Minibinder mutations against Regulator of ribonuclease activity B domain-containing protein

The target is Regulator of ribonuclease activity B domain-containing protein, from Pseudomonadota.

Target sequence, possibly a single domain: METAALTSHEEKDAMVRAALAEQGDSGITPRHTLFYFYGEEEAHGDLCEVARRAGFLTRGQGDMTVLETTMAVDEASFAPVSAMMQTWAAAFQLDYDGWECAVVTN

Starting binder: NNLDELKSVVVPVSPDFFIIAVLHKGKVALWLNIDGEDSLYVYTIEEFKEAIEEYRELHEEVYEILKEIKKEIL

This is the structural model for those sequences.
Amino acid sequence: METAALTSHEEKDAMVRAALAEQGDSGITPRHTLFYFYGEEEAHGDLCEVARRAGFLTRGQGDMTVLETTMAVDEASFAPVSAMMQTWAAAFQLDYDGWECAVVTN
Amino acid sequence: NNLDELKSVVVPVSPDFFIIAVLHKGKVALWLNIDGEDSLYVYTIEEFKEAIEEYRELHEEVYEILKEIKKEIL
Repeated sequence: METAALTSHEEKDAMVRAALAEQGDSGITPRHTLFYFYGEEEAHGDLCEVARRAGFLTRGQGDMTVLETTMAVDEASFAPVSAMMQTWAAAFQLDYDGWECAVVTN
Repeated sequence: NNLDELKSVVVPVSPDFFIIAVLHKGKVALWLNIDGEDSLYVYTIEEFKEAIEEYRELHEEVYEILKEIKKEIL
């Protein structure tokens, strides 16, 4: 029997994009983007393996893993990636703590 | 390392329709975005197989995608 789940990050992602928009950044230009995961050290190895297969650079320190990529962060580009981060957190029992990115103004 | 314990698949049909699945330690985490509606489930393998069959009558396109995901990760 399937279990319904509720995404928890949609409002937070919108707030980050709103802050970018206040600086004249629509998010459409690809930029350096980082994603933060916390949890038991052993679980980070599996996260890093899956993330590297998906094209992310991975860094780890203690109970934290950072994933890095270059990407657009407008809503259409970001939504599938946000979903992927949340799915990975659920799969590996890690806490996906959010993301940040460089600001690009043109 | 057991190769069948860790697999990840993304099926990006469109911005409003995509499926993400991760097999890890006998569980399948499944994200469904259907018409922009998101759901996230964590199943045992048996539950995942049962959930796929429910889509046969509910949504044929999702059913076919999930069958292909099952072949790839199981």

All structures and outcomes here are computed, and none has been checked by experiment.

1. The binder mutation W31F leaves predicted affinity about level with the parent (the best design so far, here the starting one). On the third strand, W31 lies against target A83, Q86 and T87. Phenylalanine keeps A83 and T87, so a smaller ring appears sufficient on this helical surface. The parent stays.

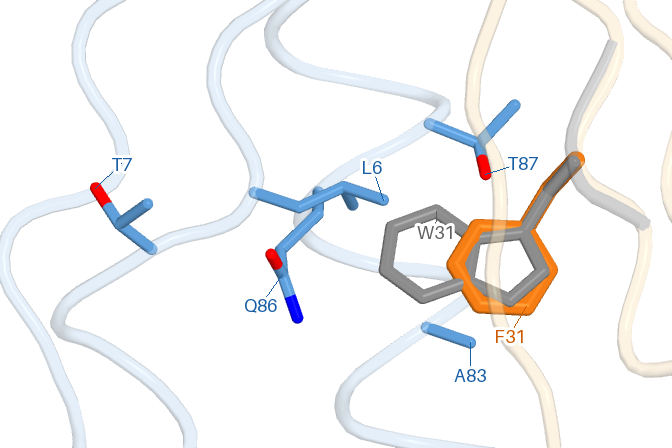
W31F near target A83, Q86 and T87, with the old side chain gray, the new one orange and target residues blue. Throughout, dashed lines are the polar contacts of just the one model drawn; the text follows the consensus of the predictions, so the two can differ.

2. N33R gives much higher predicted affinity and becomes the parent. This third-strand asparagine has no steady partner, while arginine just reaches target A79. Binder F18 also gains A79, and W31 loses target T87. The longer side chain may help seat this end of the sheet, but such modest shifts hardly explain so large a gain.

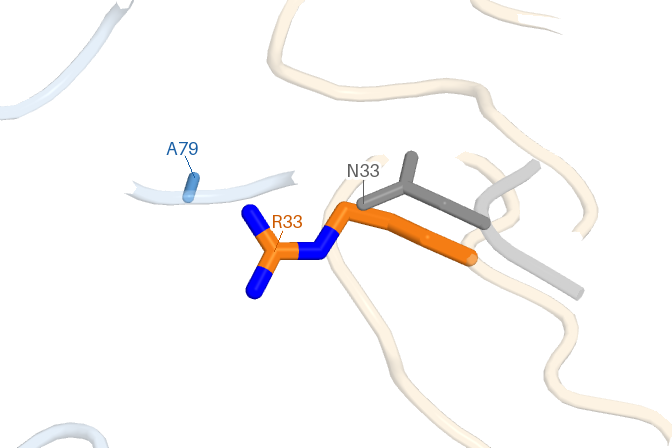
N33R beside target A79.

3. F18M, on the second strand, is expected to hurt badly and is dropped. Methionine meets the same target residues, A79, P80 and A83, while binder V10 and W31 even gain target M84 and T87, respectively. Perhaps a flat, rigid ring covers the small alanine and proline side chains better than a flexible chain does.

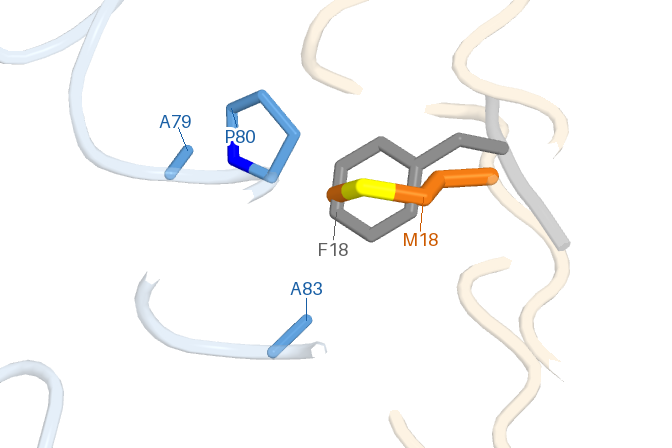
F18M with target A79, P80 and A83.

4. W31L is far inferior to the parent by the score. Leucine keeps target A83 and trades Q86 for target L6 and T87, while binder S8 loses a hydrogen bond to target W88. Hydrophobicity alone seems insufficient at position 31, which may need an aromatic face.

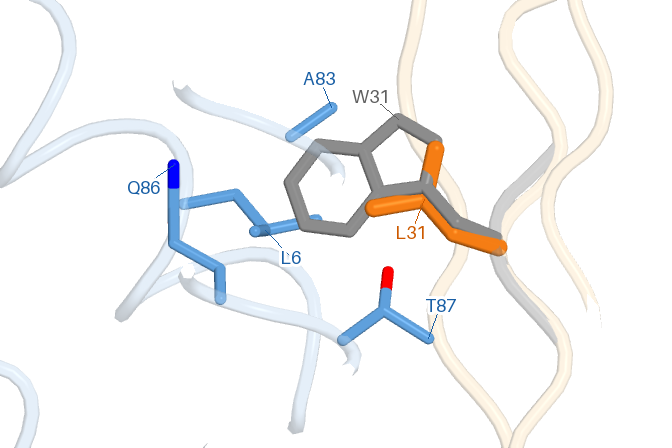
W31L among target L6, A83, Q86 and T87.

5. With V22A/K25E/R33H/D38S, predicted affinity is much lower. On the second strand, V22 rests against target A91 and F92, whereas alanine only grazes T87, W88 and A91. Binder positions 25 and 33 lose light contacts with target D46 and A79, respectively, and binder L6 loses its backbone hydrogen bond to target R53. D38S removes a like charge near target E10, but any benefit is outweighed. No single mutation can be blamed.

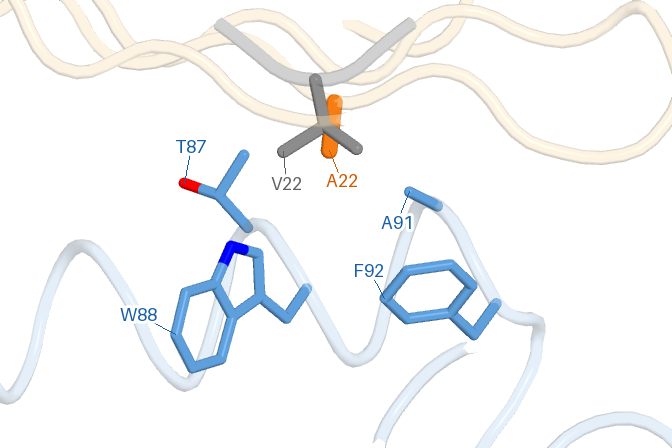
V22A with target T87, W88, A91 and F92.

6. L6E/I20V/H24F/I73L is far inferior by the score, and the variant cannot be placed reliably on the target. Judging from the parent, L6E would put a negative charge beside target D46 and E49, and H24F would remove hydrogen bonds to target D46 and the A91 backbone. I20V shortens a side chain covering target A83, M84 and T87, while binder I73 has no steady contact to lose.

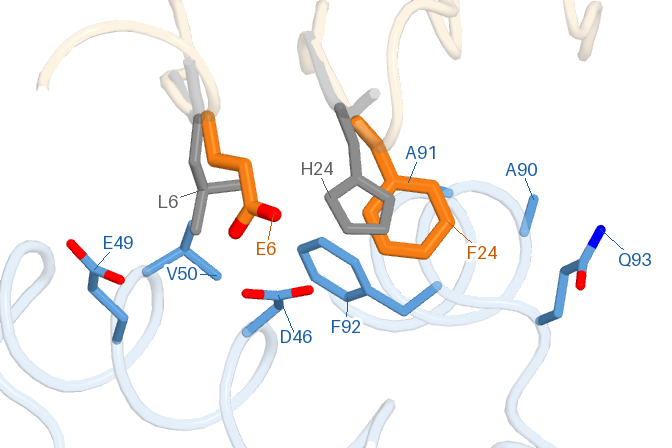
L6E and H24F laid onto the parent's pose, near target D46, E49, A91 and F92.

7. P12I/W31F is expected to help, and both mutations carry forward. On the first strand, isoleucine reaches target P80, where proline has no lasting contact. F31 meets target L6, A83 and T87, and the hydrogen bond from binder S8 to target W88 goes. Since W31F alone is neutral in variant 1, the added nonpolar contact at I12 is the likelier cause, though the backgrounds differ.

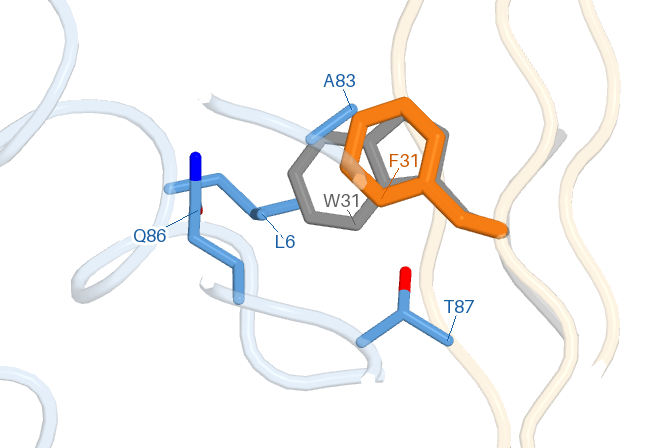
W31F with target L6, A83, Q86 and T87.

8. Predicted affinity is higher for D4K/S8Q/V10N/L58E, which becomes the parent. On the first strand, serine only brushes target V50 and W88, whereas the longer glutamine lies against both and hydrogen bonds to W88. Binder N10 skims target M84 as valine does, and loop positions 4 and 58 remain without steady partners. Elsewhere, binder V22 trades target F92 for T87, and V42 gains target A90. Q8 is a plausible contributor, but its effect is not isolated.

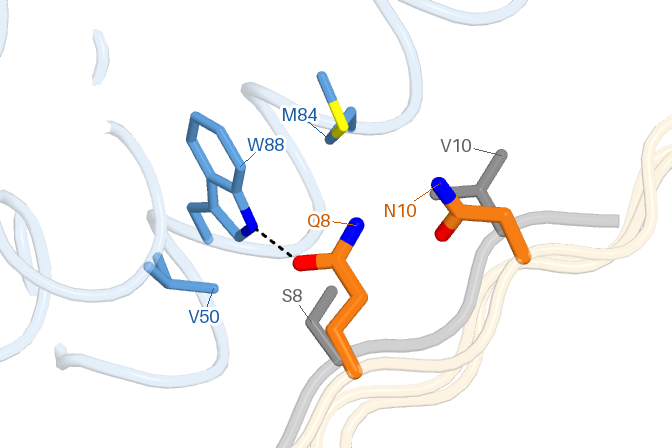
S8Q and V10N near target V50, M84 and W88.

9. S39I/V42F, both on the fourth strand, is expected to hurt. Position 39 grazes target L6 either way. V42 sits snugly against target A90, while phenylalanine makes only glancing contacts with E2, A90, A91 and Q93. The ring may be too bulky to settle there, though S39I could share the blame.

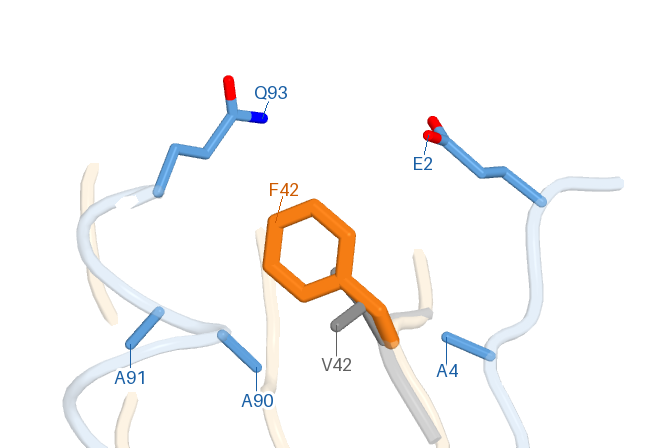
V42F near target E2, A90, A91 and Q93.

10. K4R/K25E is about even with the parent by the score and is not kept. Both are loop positions, and R4, like the lysine, finds no steady partner. E25 brings a like charge near target D46, while binder Q8 gains target M84. Any repulsion at this edge seems small or offset.

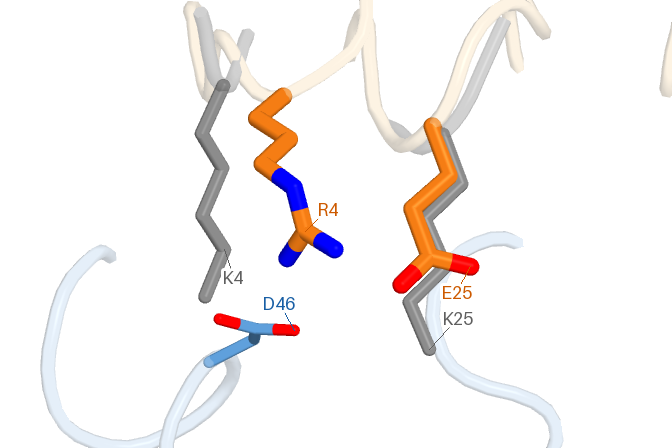
K25E and K4R with target D46.

11. K4F makes no real difference to predicted affinity, so K4 stays. Neither side chain engages the target steadily, and a hydrophobic ring in this loop apparently finds nothing to cover.

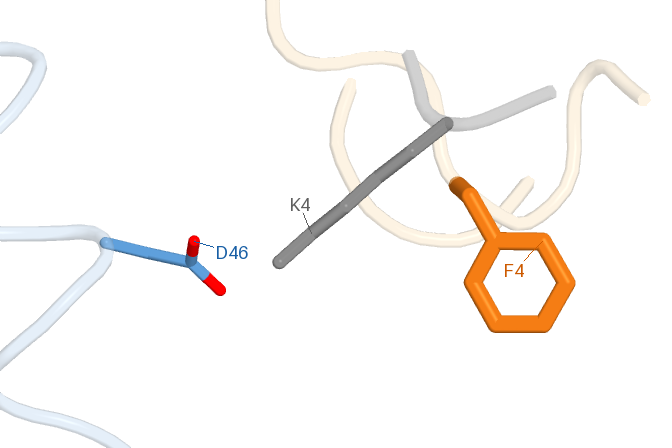
K4F with target D46.

12. L6Y/H24N/A29M/Y41R is expected neither to help nor to hurt, and the parent stands. Binder Y6 gives up target D46, E49 and the R53 hydrogen bond, but keeps F92, adds V50 and hydrogen bonds to W88. N24 retains only the bond to the target A91 backbone. M29 extends to target A90, R41 loses target M1, and binder L3 moves onto target D46, E49 and V50. Gains and losses may cancel.

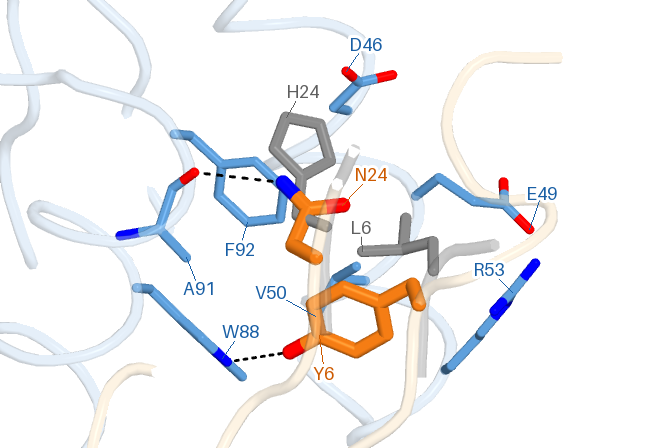
L6Y and H24N among target D46, E49, V50, R53, W88, A91 and F92.

13. F18L/A29G/R33A/Y43F has much lower predicted affinity. L18 keeps target P80 but loses A79 and A83, G29 gives up target A91, and A33 no longer reaches target E10 or A79. Closer contact between F43 and target M1 does not compensate. The result fits variants 2 and 3, which suggest that F18 and R33 matter, though the cost cannot be divided among these mutations.

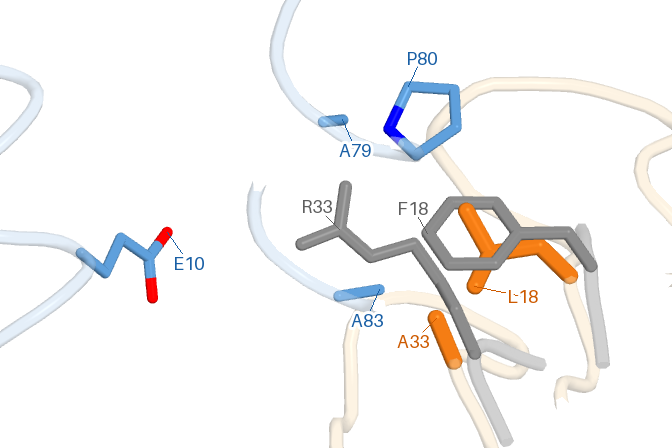
F18L and R33A near target E10, A79, P80 and A83.

14. With F31H, predicted affinity is essentially unchanged, and F31 stays. Histidine keeps target L6 and A83 and swaps Q86 for T87, to which it hydrogen bonds. A polar ring seems acceptable here, with the new bond perhaps only repaying the cost of taking it out of water.

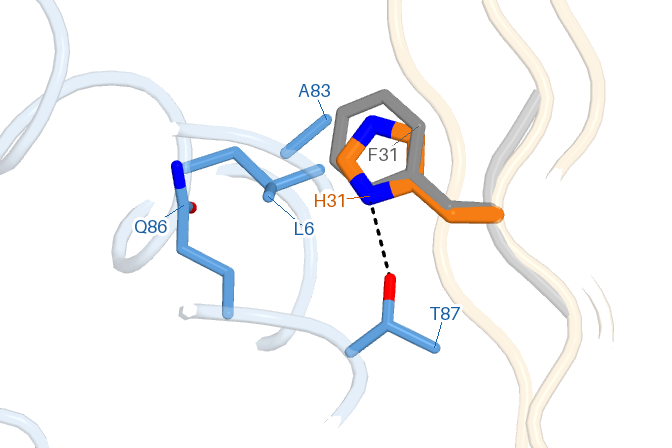
F31H among target L6, A83, Q86 and T87.

15. By the score, L6Q/Y43F roughly ties the parent, which is retained. Glutamine holds target D46 and F92, preserves the backbone hydrogen bond to R53 and adds a bond to the D46 backbone. F43 settles against target M1, while binder H24 loses its bond to target A91. Binder position 6 appears to tolerate a neutral polar side chain.

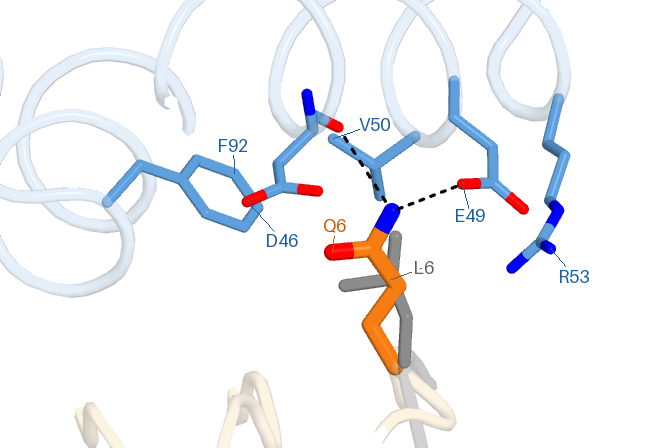
L6Q with target D46, E49, V50, R53 and F92.

16. F31W, restoring the starting residue, is expected to have little effect and is not adopted. Both rings contact target L6, A83 and Q86, although binder L40 and V42 lose target Q86 and A90, respectively. This supports the inference that P12I supplies the gain in variant 7.

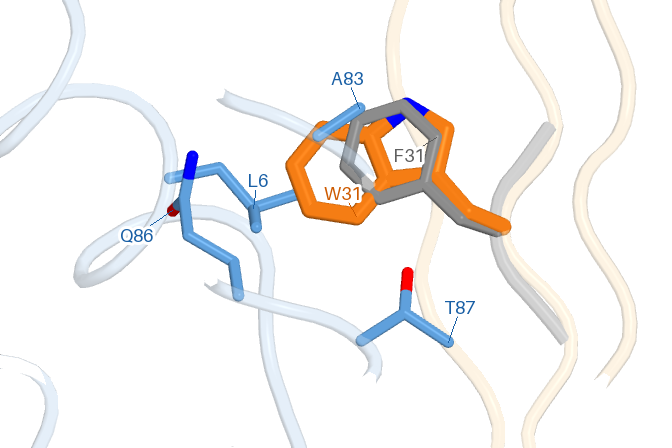
F31W beside target L6, A83, Q86 and T87.

17. P15R/F31V is far inferior to the parent by the score. Loop position 15 contacts target A76 with either side chain. V31 keeps target A83 but loses L6 and Q86, and binder I20 loses target A83 and T87. As with W31L, removing the ring may undermine the packing, though losing the rigid proline could also contribute.

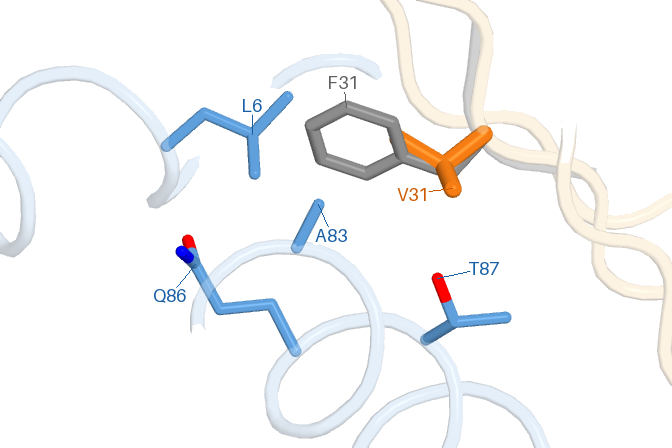
F31V near target L6, A83, Q86 and T87.

The best design overall is variant 8, which carries D4K/S8Q/V10N/P12I/W31F/N33R/L58E. Its predicted affinity is much higher than that of the starting binder, and its interface is modelled with confidence.

Final binder: NNLKELKQVNVIVSPDFFIIAVLHKGKVALFLRIDGEDSLYVYTIEEFKEAIEEYREEHEEVYEILKEIKKEIL

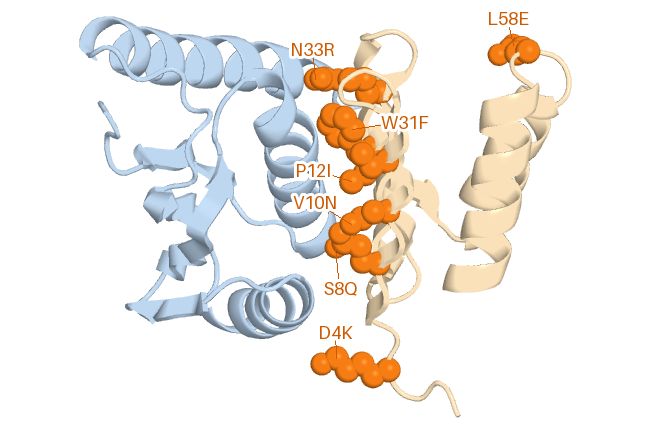
The final complex, with the target pale blue, the binder pale orange and side chains that differ from the start as orange spheres.

The predictions favor a binder sheet that lays mostly nonpolar side chains along the target's helical surface from A76 to F92. Binder position 18 does best with phenylalanine over target A79, P80 and A83, and position 31 with a ring, whether phenylalanine, tryptophan or histidine. Arginine at 33 gives the clearest single gain despite its light contact. Binder I20, V22, A29, L40 and V42 supply the surrounding aliphatic surface, and I12 probably helps by covering target P80.

Toward target D46 and W88, the favored design uses hydrogen-bonding side chains, H24 and Q8, although neither is tested alone. Binder position 6 accepts leucine or, alongside other mutations, tyrosine or glutamine, and loop position 4 seems indifferent. The predictions argue against non-aromatic replacements at 18 and 31. Less certainly, because the mutations come in groups, they also disfavor shrinking 22, 29 or 33, placing a bulky ring at 42, and pairing an acid at 6 with a nonpolar residue at 24 beside target D46 and E49.